# Shaping a nanobody for a mercury-binding protein

The target is a bacterial periplasmic mercury ion-binding protein. The site addressed here is a mostly helical surface, together with the loops at its edges.

Target sequence: MKATLRTVIFAGTLLTTTSAFAGEQTVTLEVSGMTCASCPYIVKQTLAAVDGVTDVEVSFAEKSAVVTYDDSKTEVAALTAATGDMGFPSTVKE

Starting nanobody (VHH): QVQLVESGGGLVQAGGSLRLSCAASGSISTMLFMGWYRQAPGKQRELVAAILDDGTPDYGDFVKGRFTISRGNAKNTVYLQMNSLSVEDTAVYYCAALFLDSSGRRALYWGQGTQVTVSS

Folding the sequences together gives this model.
């Protein structure tokens, strides 16, 4: 008599997450103050100067920087401090 | 090591002009950019002007055509011509420069700053 369908539905999520290898992280920053044509270049070079940063993709249209870094060498607070010190305040984008 | 030396700051009446200079010296390699920042007491540092290695100049929005950045004949010297100054331009002006060292690593340098004071 009792058919207890406790089927745990494995919802097939189309979410594919790429895991960074040990030490490598990627963060997206929302960057303010990029009001000039050279501003994205300056932001890119500023972030690339932080020890442990391995890749920087800056978008003027998105007002963002995607930063790949080694978390044994640096952290997000150092990235936002670097852009802020150069006149480009940034926060982590969600 | 690279050293940045600013000069040309001072006291000027509103509507006046000043010319700032920044000379980089030391173990100089490839310049990526040089520029001017300013910071008034209690405010965030803001970009005034930048010049890239190809000579392309750019400016903060507040400049509105009043300032001109240029490179000197010595490639590691930059100037900021500041015209039509107002009291809102009162700040410490810093030279900043980003170079590649011989290993291809980026190195960011700041000058000590030069005071610009605009009296009304």
């Amino acid at each position: 008599m009792k058919a207890t369908l406790r089927t745990v539905i494995f919802a097939g999520t189309l979410l594919t997450t790429t895991s960074a290898f040990a030490g490598e992280q990627t963060v997206t920053l929302e960057v303010s103050g990029m009001t000039c044509a050279s501003c994205p270049y300056i932001v890119k070079q500023t972030l690339a100067a932080v020890d442990g940063v391995t890749d920087v993709e800056v978008s003027f249209a998105e007002k963002s920087a995607v930063v790949t870094y080694d978390d044994s060498k640096t952290e997000v607070a150092a990235l936002t401090a670097a852009t802020g010190d150069m006149g480009f305040p940034s926060t982590v984008k969600e | 090591q690279v050293q940045l030396v600013e000069s040309g700051g001072g006291l000027v009446q509103a509507g006046g002009s000043l010319r700032l200079s920044c000379a980089a010296s030391g173990s100089i390699s490839t310049m990526l950019f040089m520029g001017w920042y300013r910071q008034a007491p209690g405010k965030q540092r803001e970009l005034v002007a930048a010049i890239l290695d190809d000579g392309t100049p750019d400016y903060g929005d507040f400049v509105k055509g009043r300032f001109t950045i240029s490179r000197g004949n010595a490639k590691n010297t930059v100037y900021l011509q500041m015209n039509s100054l107002s009291v809102e331009d009162t700040a410490v002006y810093y030279c900043a420069a980003l170079f590649l060292d011989s290993s291809g690593r980026r190195a960011l340098y700041w000058g000590q700053g030069t005071q610009v004071t605009v009296s009304s």

All the structures and binding outcomes below come from computation, and none has been measured. Residues are numbered sequentially along each chain, not by an antibody convention.

In the starting model, the nanobody's F33, Y37, L108 and W110 gather around target M86, with F33 also touching target I42. Binder L32, L98 and R106 meet target Q45, while binder L52 and D58 sit against target S38. Each round mutates the working design, meaning the best so far, and is compared with it.

## Round 1

What do L52Y in CDR2, with L98F and R105K in CDR3, do to the starting design?

Result: The variant is predicted to bind far worse. Y52 still touches target S38 and Y41, and F98 reaches target A49 as well as Q45. Binder L47 gains target I42, but L32 loses target Q45 and F33 loses target M86. The larger rings may be nudging their neighbours out of place.

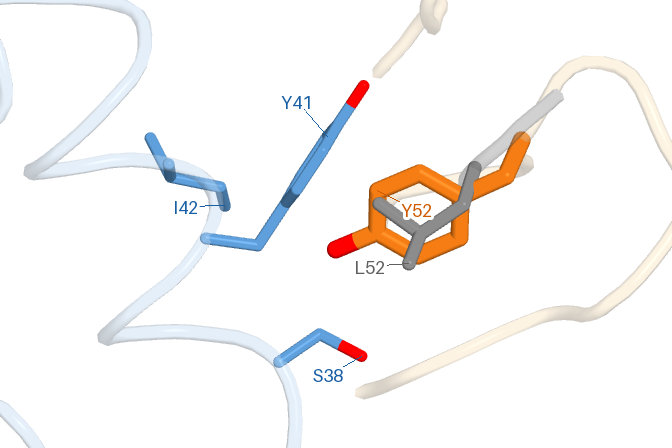
L52Y beside target S38, Y41 and I42, with the old side chain gray, the new one orange and target residues blue. Dashes in these pictures mark polar contacts in a single prediction; the text follows the consensus of the predictions, so the two can differ.

## Round 2

How does CDR3 respond to L100E and L108A?

Result: The modelled interface deteriorates. Position 100 has no stable contact before or after, whereas shortening L108 removes its packing against target M86. Binder R106 also slips off target A48. Lost hydrophobic cover for the methionine is the likelier cause.

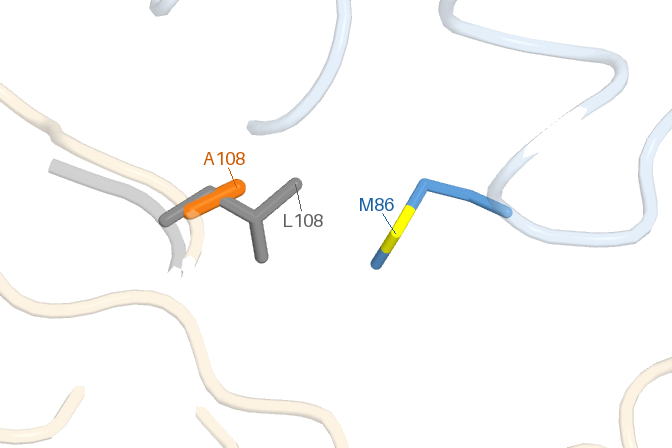
L108A beside target M86.

## Round 3

What happens with F33M in CDR1 and L98T in CDR3?

Result: The pair is predicted to diminish binding sharply. Originally F33 lies against target I42 and M86, and L98 against target Q45. The variant cannot be placed reliably, so its contacts are unknown, but a flexible methionine may be a poor substitute for a flat ring.

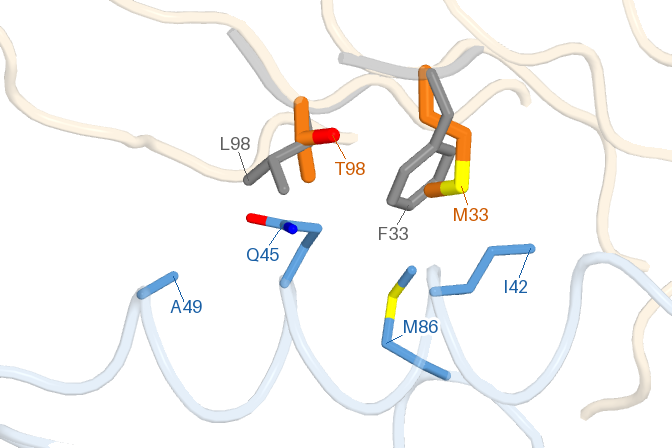
F33M and L98T, overlaid on the working design's pose, with target I42, Q45, A49 and M86.

## Round 4

What about L32M and F33L in CDR1, together with R106Y in CDR3?

Result: By the model, this variant is much less likely to bind, and no dependable arrangement emerges. The original R106 hydrogen-bonds to target Q45 and stretches along target A48 and A49. A rigid tyrosine may not manage both jobs, though the CDR1 mutations replace contact residues too.

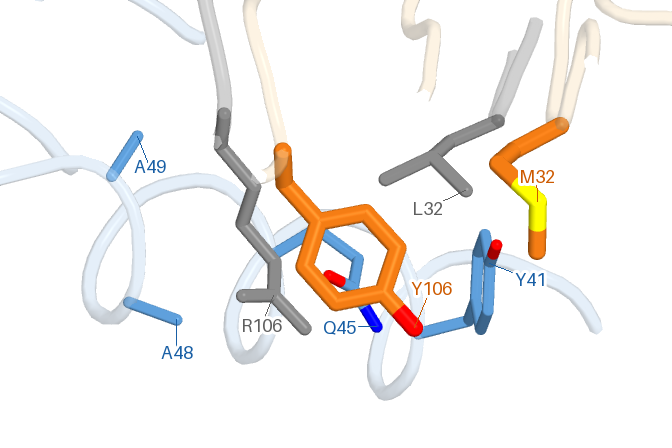
R106Y and L32M with target Y41, Q45, A48 and A49.

## Round 5

How do L32N in CDR1 and S102E in CDR3 fare?

Result: Predicted binding is far worse, and the binder's position becomes uncertain. In the working design L32 rests on target Q45, while S102 has no lasting contact. That points tentatively to the loss of leucine's nonpolar surface.

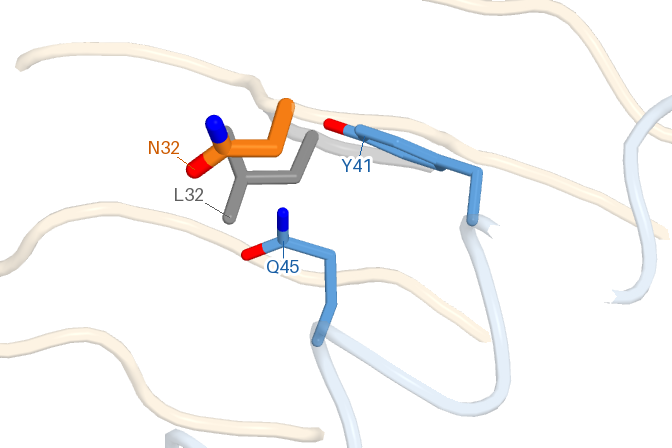
L32N near target Y41 and Q45.

## Round 6

What if F33L and R106Y are made while L32 stays in place?

Result: This variant is also predicted to bind far worse, with no trustworthy pose. L32M is therefore not needed for a drop like that in round 4. Losing the ring against target I42 and M86, the arginine's hydrogen bond to target Q45, or both could be responsible.

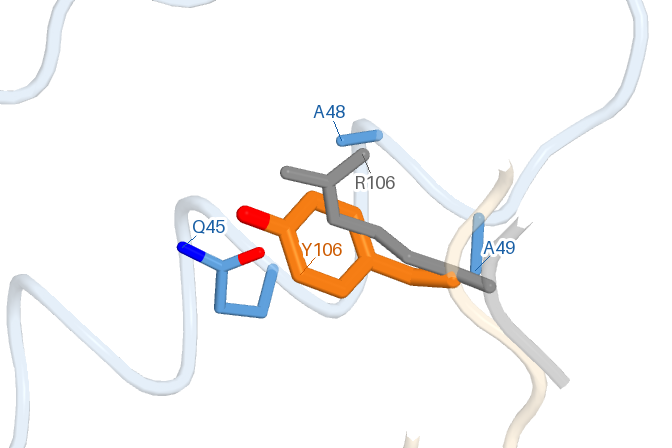
R106Y, overlaid on the working design's pose, with target Q45, A48 and A49.

## Round 7

What comes of combining F33M with T56I and D58Y in CDR2?

Result: The modelled interface deteriorates severely, leaving no reliable contacts to read. The original T56 only grazes target S38, but D58 nestles against target C36, A37 and S38, hydrogen-bonding to the serine's backbone and side chain. A small carboxylate suits such a spot at the start of a helix, and tyrosine probably does not. F33M may contribute as well.

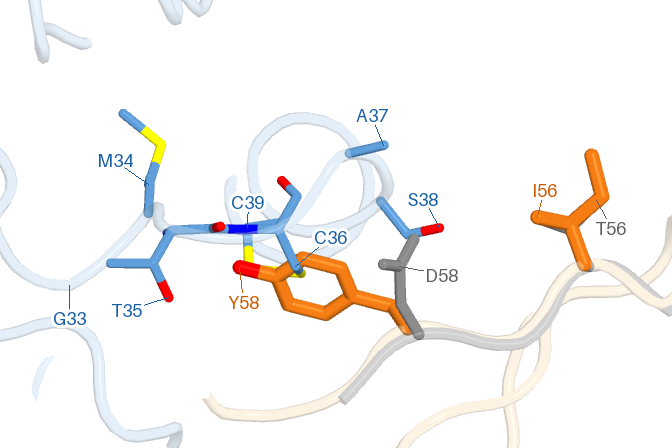
D58Y and T56I, overlaid on the working design's pose, with target residues G33 through C39.

## Round 8

Where do Y59A in CDR2, with L98D and L108Y in CDR3, lead?

Result: They are predicted to diminish binding greatly, and the complex has no convincing geometry. Beforehand, Y59 just brushes target C36, while L98 and L108 cover target Q45 and M86 respectively. Burying a charge at position 98 could be costly, although that mutation is not isolated.

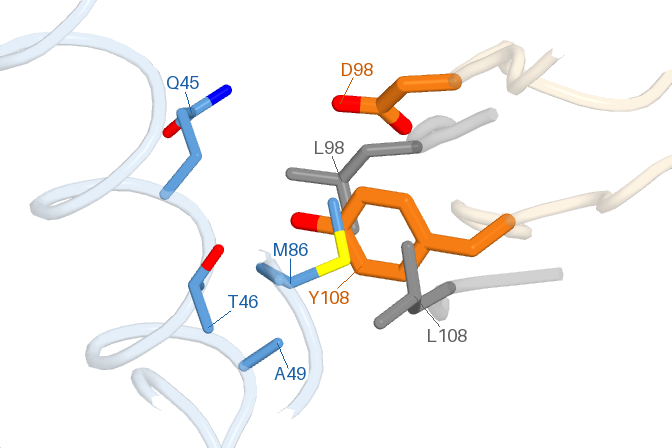
L98D and L108Y with target Q45, T46, A49 and M86.

## Round 9

How does the design take L32D, F33I and T56Q?

Result: It becomes far less likely to bind, according to the model, which cannot settle on a placement. A charge replaces the leucine beside target Q45, and a branched side chain replaces the ring on target I42 and M86. Either seems more disruptive than changing the peripheral T56.

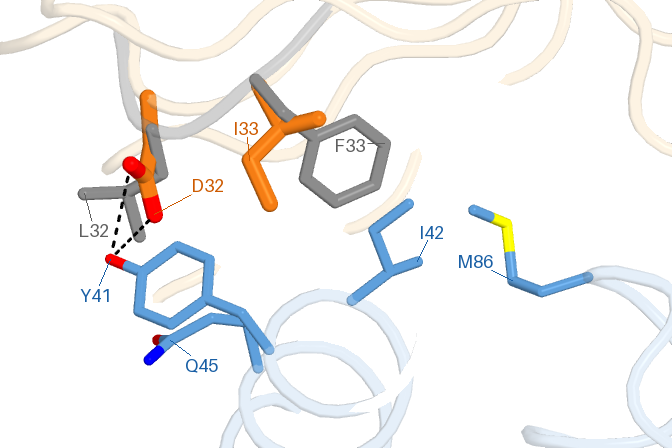
F33I and L32D with target Y41, I42, Q45 and M86.

## Round 10

What is the effect of A50R in CDR2, plus L98Y and R106Q?

Result: Binding is predicted to be much worse, and the new contacts are unresolved. The small A50 sits just within reach of target I42, so arginine may crowd that hydrophobic patch. The other mutations alter side chains that hold target Q45, which leaves the cause open.

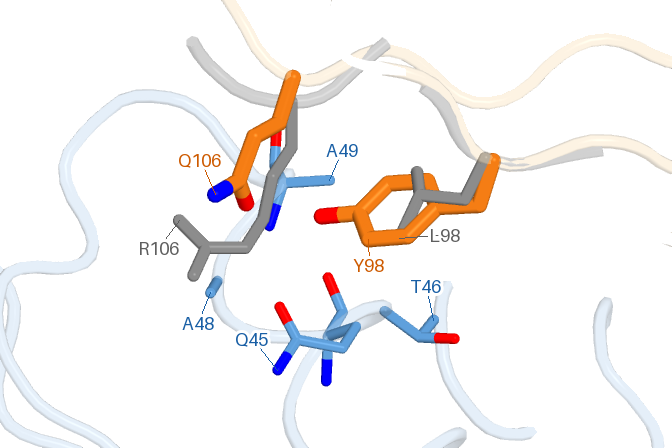
R106Q and L98Y, overlaid on the working design's pose, with target Q45, T46, A48 and A49.

## Round 11

What follows from Y59V, L98G and R106L?

Result: The variant is predicted to bind worse. V59 skims target C36 as the tyrosine does, but G98 gives up the contact with target Q45. L106 keeps only target A49, losing target A48 and both the packing and the hydrogen bond at Q45. A looser hold on that glutamine plausibly explains the decline.

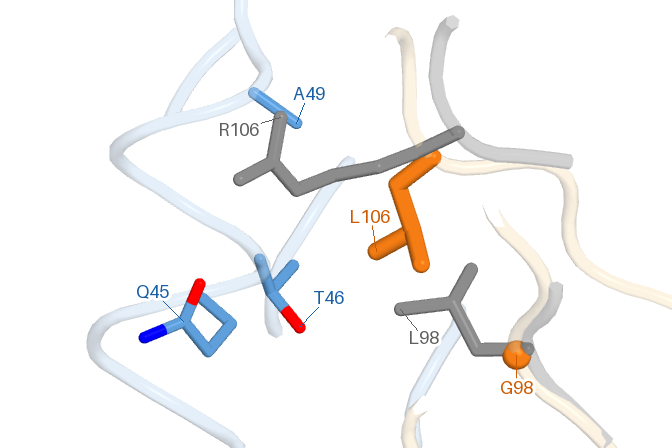
R106L and L98G with target Q45, T46 and A49, the old binder overlaid on the new pose.

## Round 12

Do the conservative mutations F33Y and D58E make a difference?

Result: They are predicted to diminish binding. Y33 keeps target I42 but loses M86. E58 still touches target S38, but without the hydrogen bonds or the packing on target C36 and A37. Binder L32 also leaves target Q45, and Y37 loses its hydrogen bond to the target M86 backbone. Even an added hydroxyl or methylene may upset the fit, and the starting sequence remains the working design.

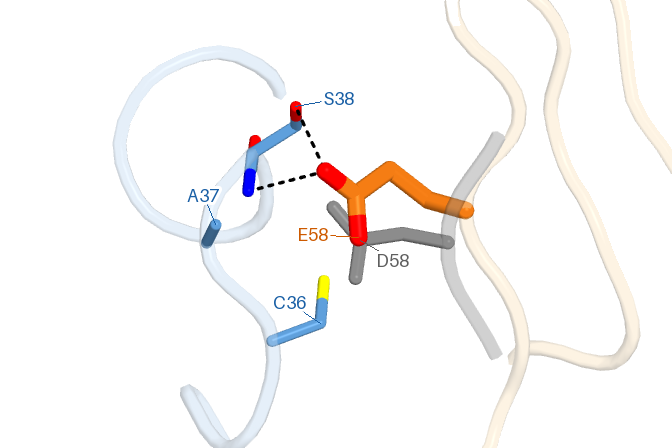
D58E with target C36, A37 and S38.

## Round 13

What do D54S and P57T in CDR2, with A107Y in CDR3, bring?

Result: The modelled interface improves, and all three mutations enter the working design. None of these positions touches the target steadily before or after, so contacts do not explain the gain. Altered loop shape or flexibility is one possibility.

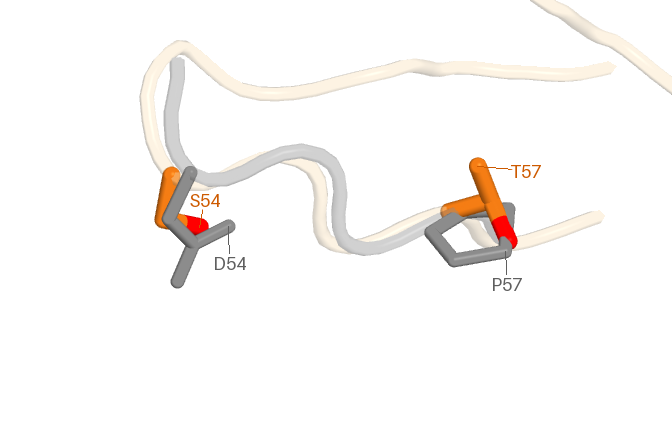
D54S and P57T, with no target residue near enough to draw.

## Round 14

How do L32F, F33M and L98W play out on this background?

Result: The model makes binding far less likely. F32 adds target Y41, W98 adds target I42 and M86, and M33 trades target M86 for Y41 and Q45. Binder L47 and D58 gain contacts too, but L52 loses target S38 and Y37 loses its hydrogen bond to target M86. As in round 1, extra bulk seems to rearrange the interface, and new contacts need not mean a better fit.

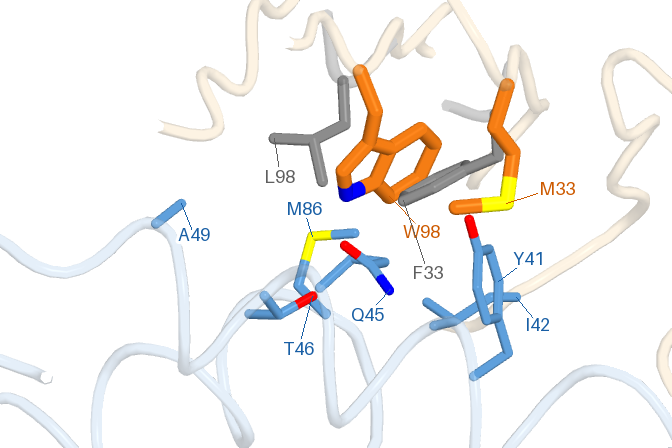
L98W and F33M with target Y41, I42, Q45, T46, A49 and M86.

## Round 15

What happens with L32I, L98D and R106K?

Result: The set is predicted to bind far worse and yields no credible pose. All three original residues touch target Q45. Isoleucine and lysine preserve the general chemistry, so suspicion falls on the aspartate, also present in round 8.

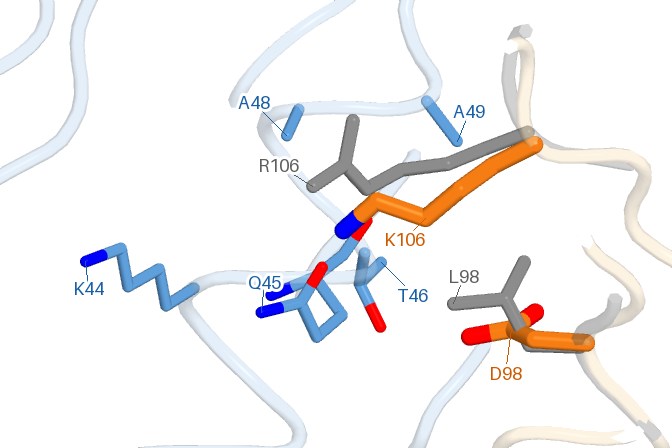
L98D and R106K, overlaid on the working design's pose, with target K44, Q45, T46, A48 and A49.

## Round 16

What if R106K is paired with L98V?

Result: This pair is predicted to boost binding and joins the working design. V98 still rests on target Q45. K106 no longer packs against that glutamine, but keeps the hydrogen bond to it and the contacts with target A48 and A49. Binder F33 gains target Q45, A96 gains target M86 and W110 gains target D85, although Y37 loses its hydrogen bond to the target M86 backbone.

A smaller, still nonpolar residue at position 98 may let the surfaces settle closer, but neither mutation can be credited alone.

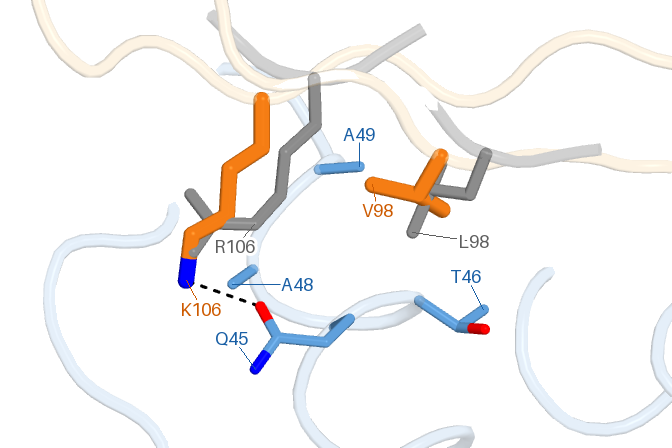
R106K and L98V with target Q45, T46, A48 and A49.

## Round 17

How do L52Q and D58M in CDR2 combine with K106V?

Result: The modelled interface deteriorates drastically, with no well-defined pose. Methionine cannot reproduce aspartate's hydrogen bonds to target S38, nor valine the lysine's bond to target Q45. Glutamine also replaces a leucine lying against target S38 and Y41. Any of these could matter.

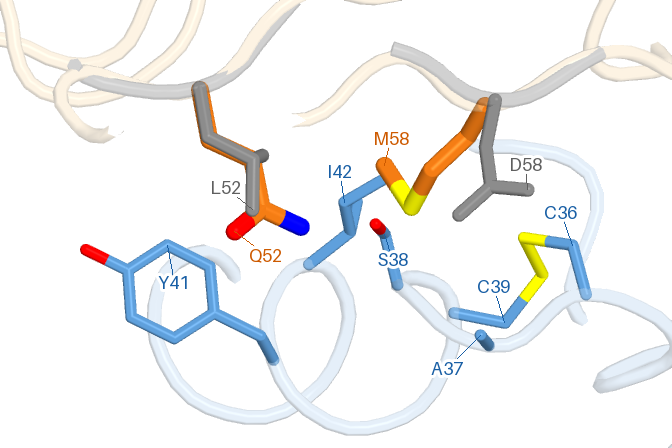
D58M and L52Q, overlaid on the working design's pose, with target C36, A37, S38, C39, Y41 and I42.

## Round 18

What about D53G in CDR2, with L100E and S102E in CDR3?

Result: The variant is predicted to bind better, and its mutations are kept. G53 drops a glancing contact with target Y41, and positions 100 and 102 remain without stable partners, so the contacts offer no clear reason. The glutamates are tolerated here, which supports L108A and L32N as the likelier causes in rounds 2 and 5.

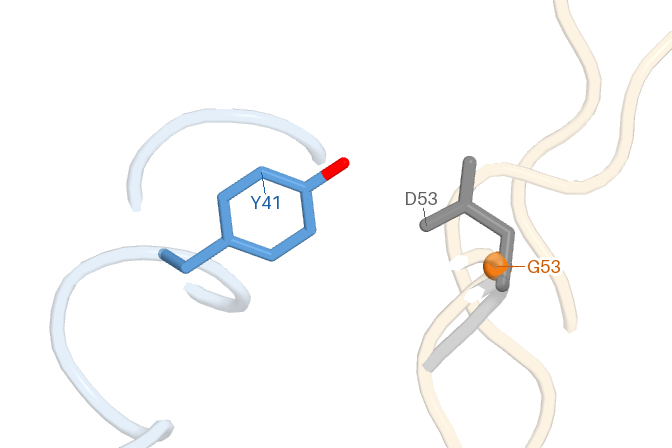
D53G near target Y41.

## The resulting design

The best design is the one from round 18, carrying D53G, D54S, P57T, L98V, L100E, S102E, R106K and A107Y. It is predicted to bind far better than the start. Its interface is modelled with confidence and includes a salt bridge from binder R105 to target D51.

Final sequence: QVQLVESGGGLVQAGGSLRLSCAASGSISTMLFMGWYRQAPGKQRELVAAILGSGTTDYGDFVKGRFTISRGNAKNTVYLQMNSLSVEDTAVYYCAAVFEDESGRKYLYWGQGTQVTVSS

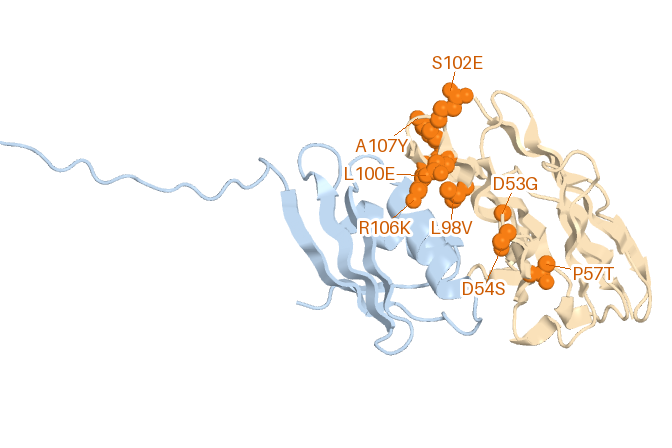
The final complex, with the target pale blue, the binder pale orange and the side chains that differ from the start as orange spheres.

## What this target wants from a binder

The predictions favor hydrophobic cover over target I42 and M86. Binder F33 touches both, with Y37, A96 and W110 around the methionine. Every variant replacing F33 fares worse in the model, as do those replacing L108, though always alongside other mutations.

Around target Q45, the model prefers modest nonpolar side chains, L32 and V98, and a long, flexible hydrogen-bond donor such as K106 that can also lie along target A48 and A49. At target S38, it favors the short, hydrogen-bonding D58, with L52 packed nearby. Binder R105 supplies a positive partner for target D51.

The predictions argue against aromatic rings, aspartate or glycine at binder position 98, polar replacements for L32, and giving up the hydrogen bonds at positions 58 and 106. They favor preserving the central contacts, adjusting them gently, and exploring the loop positions around them.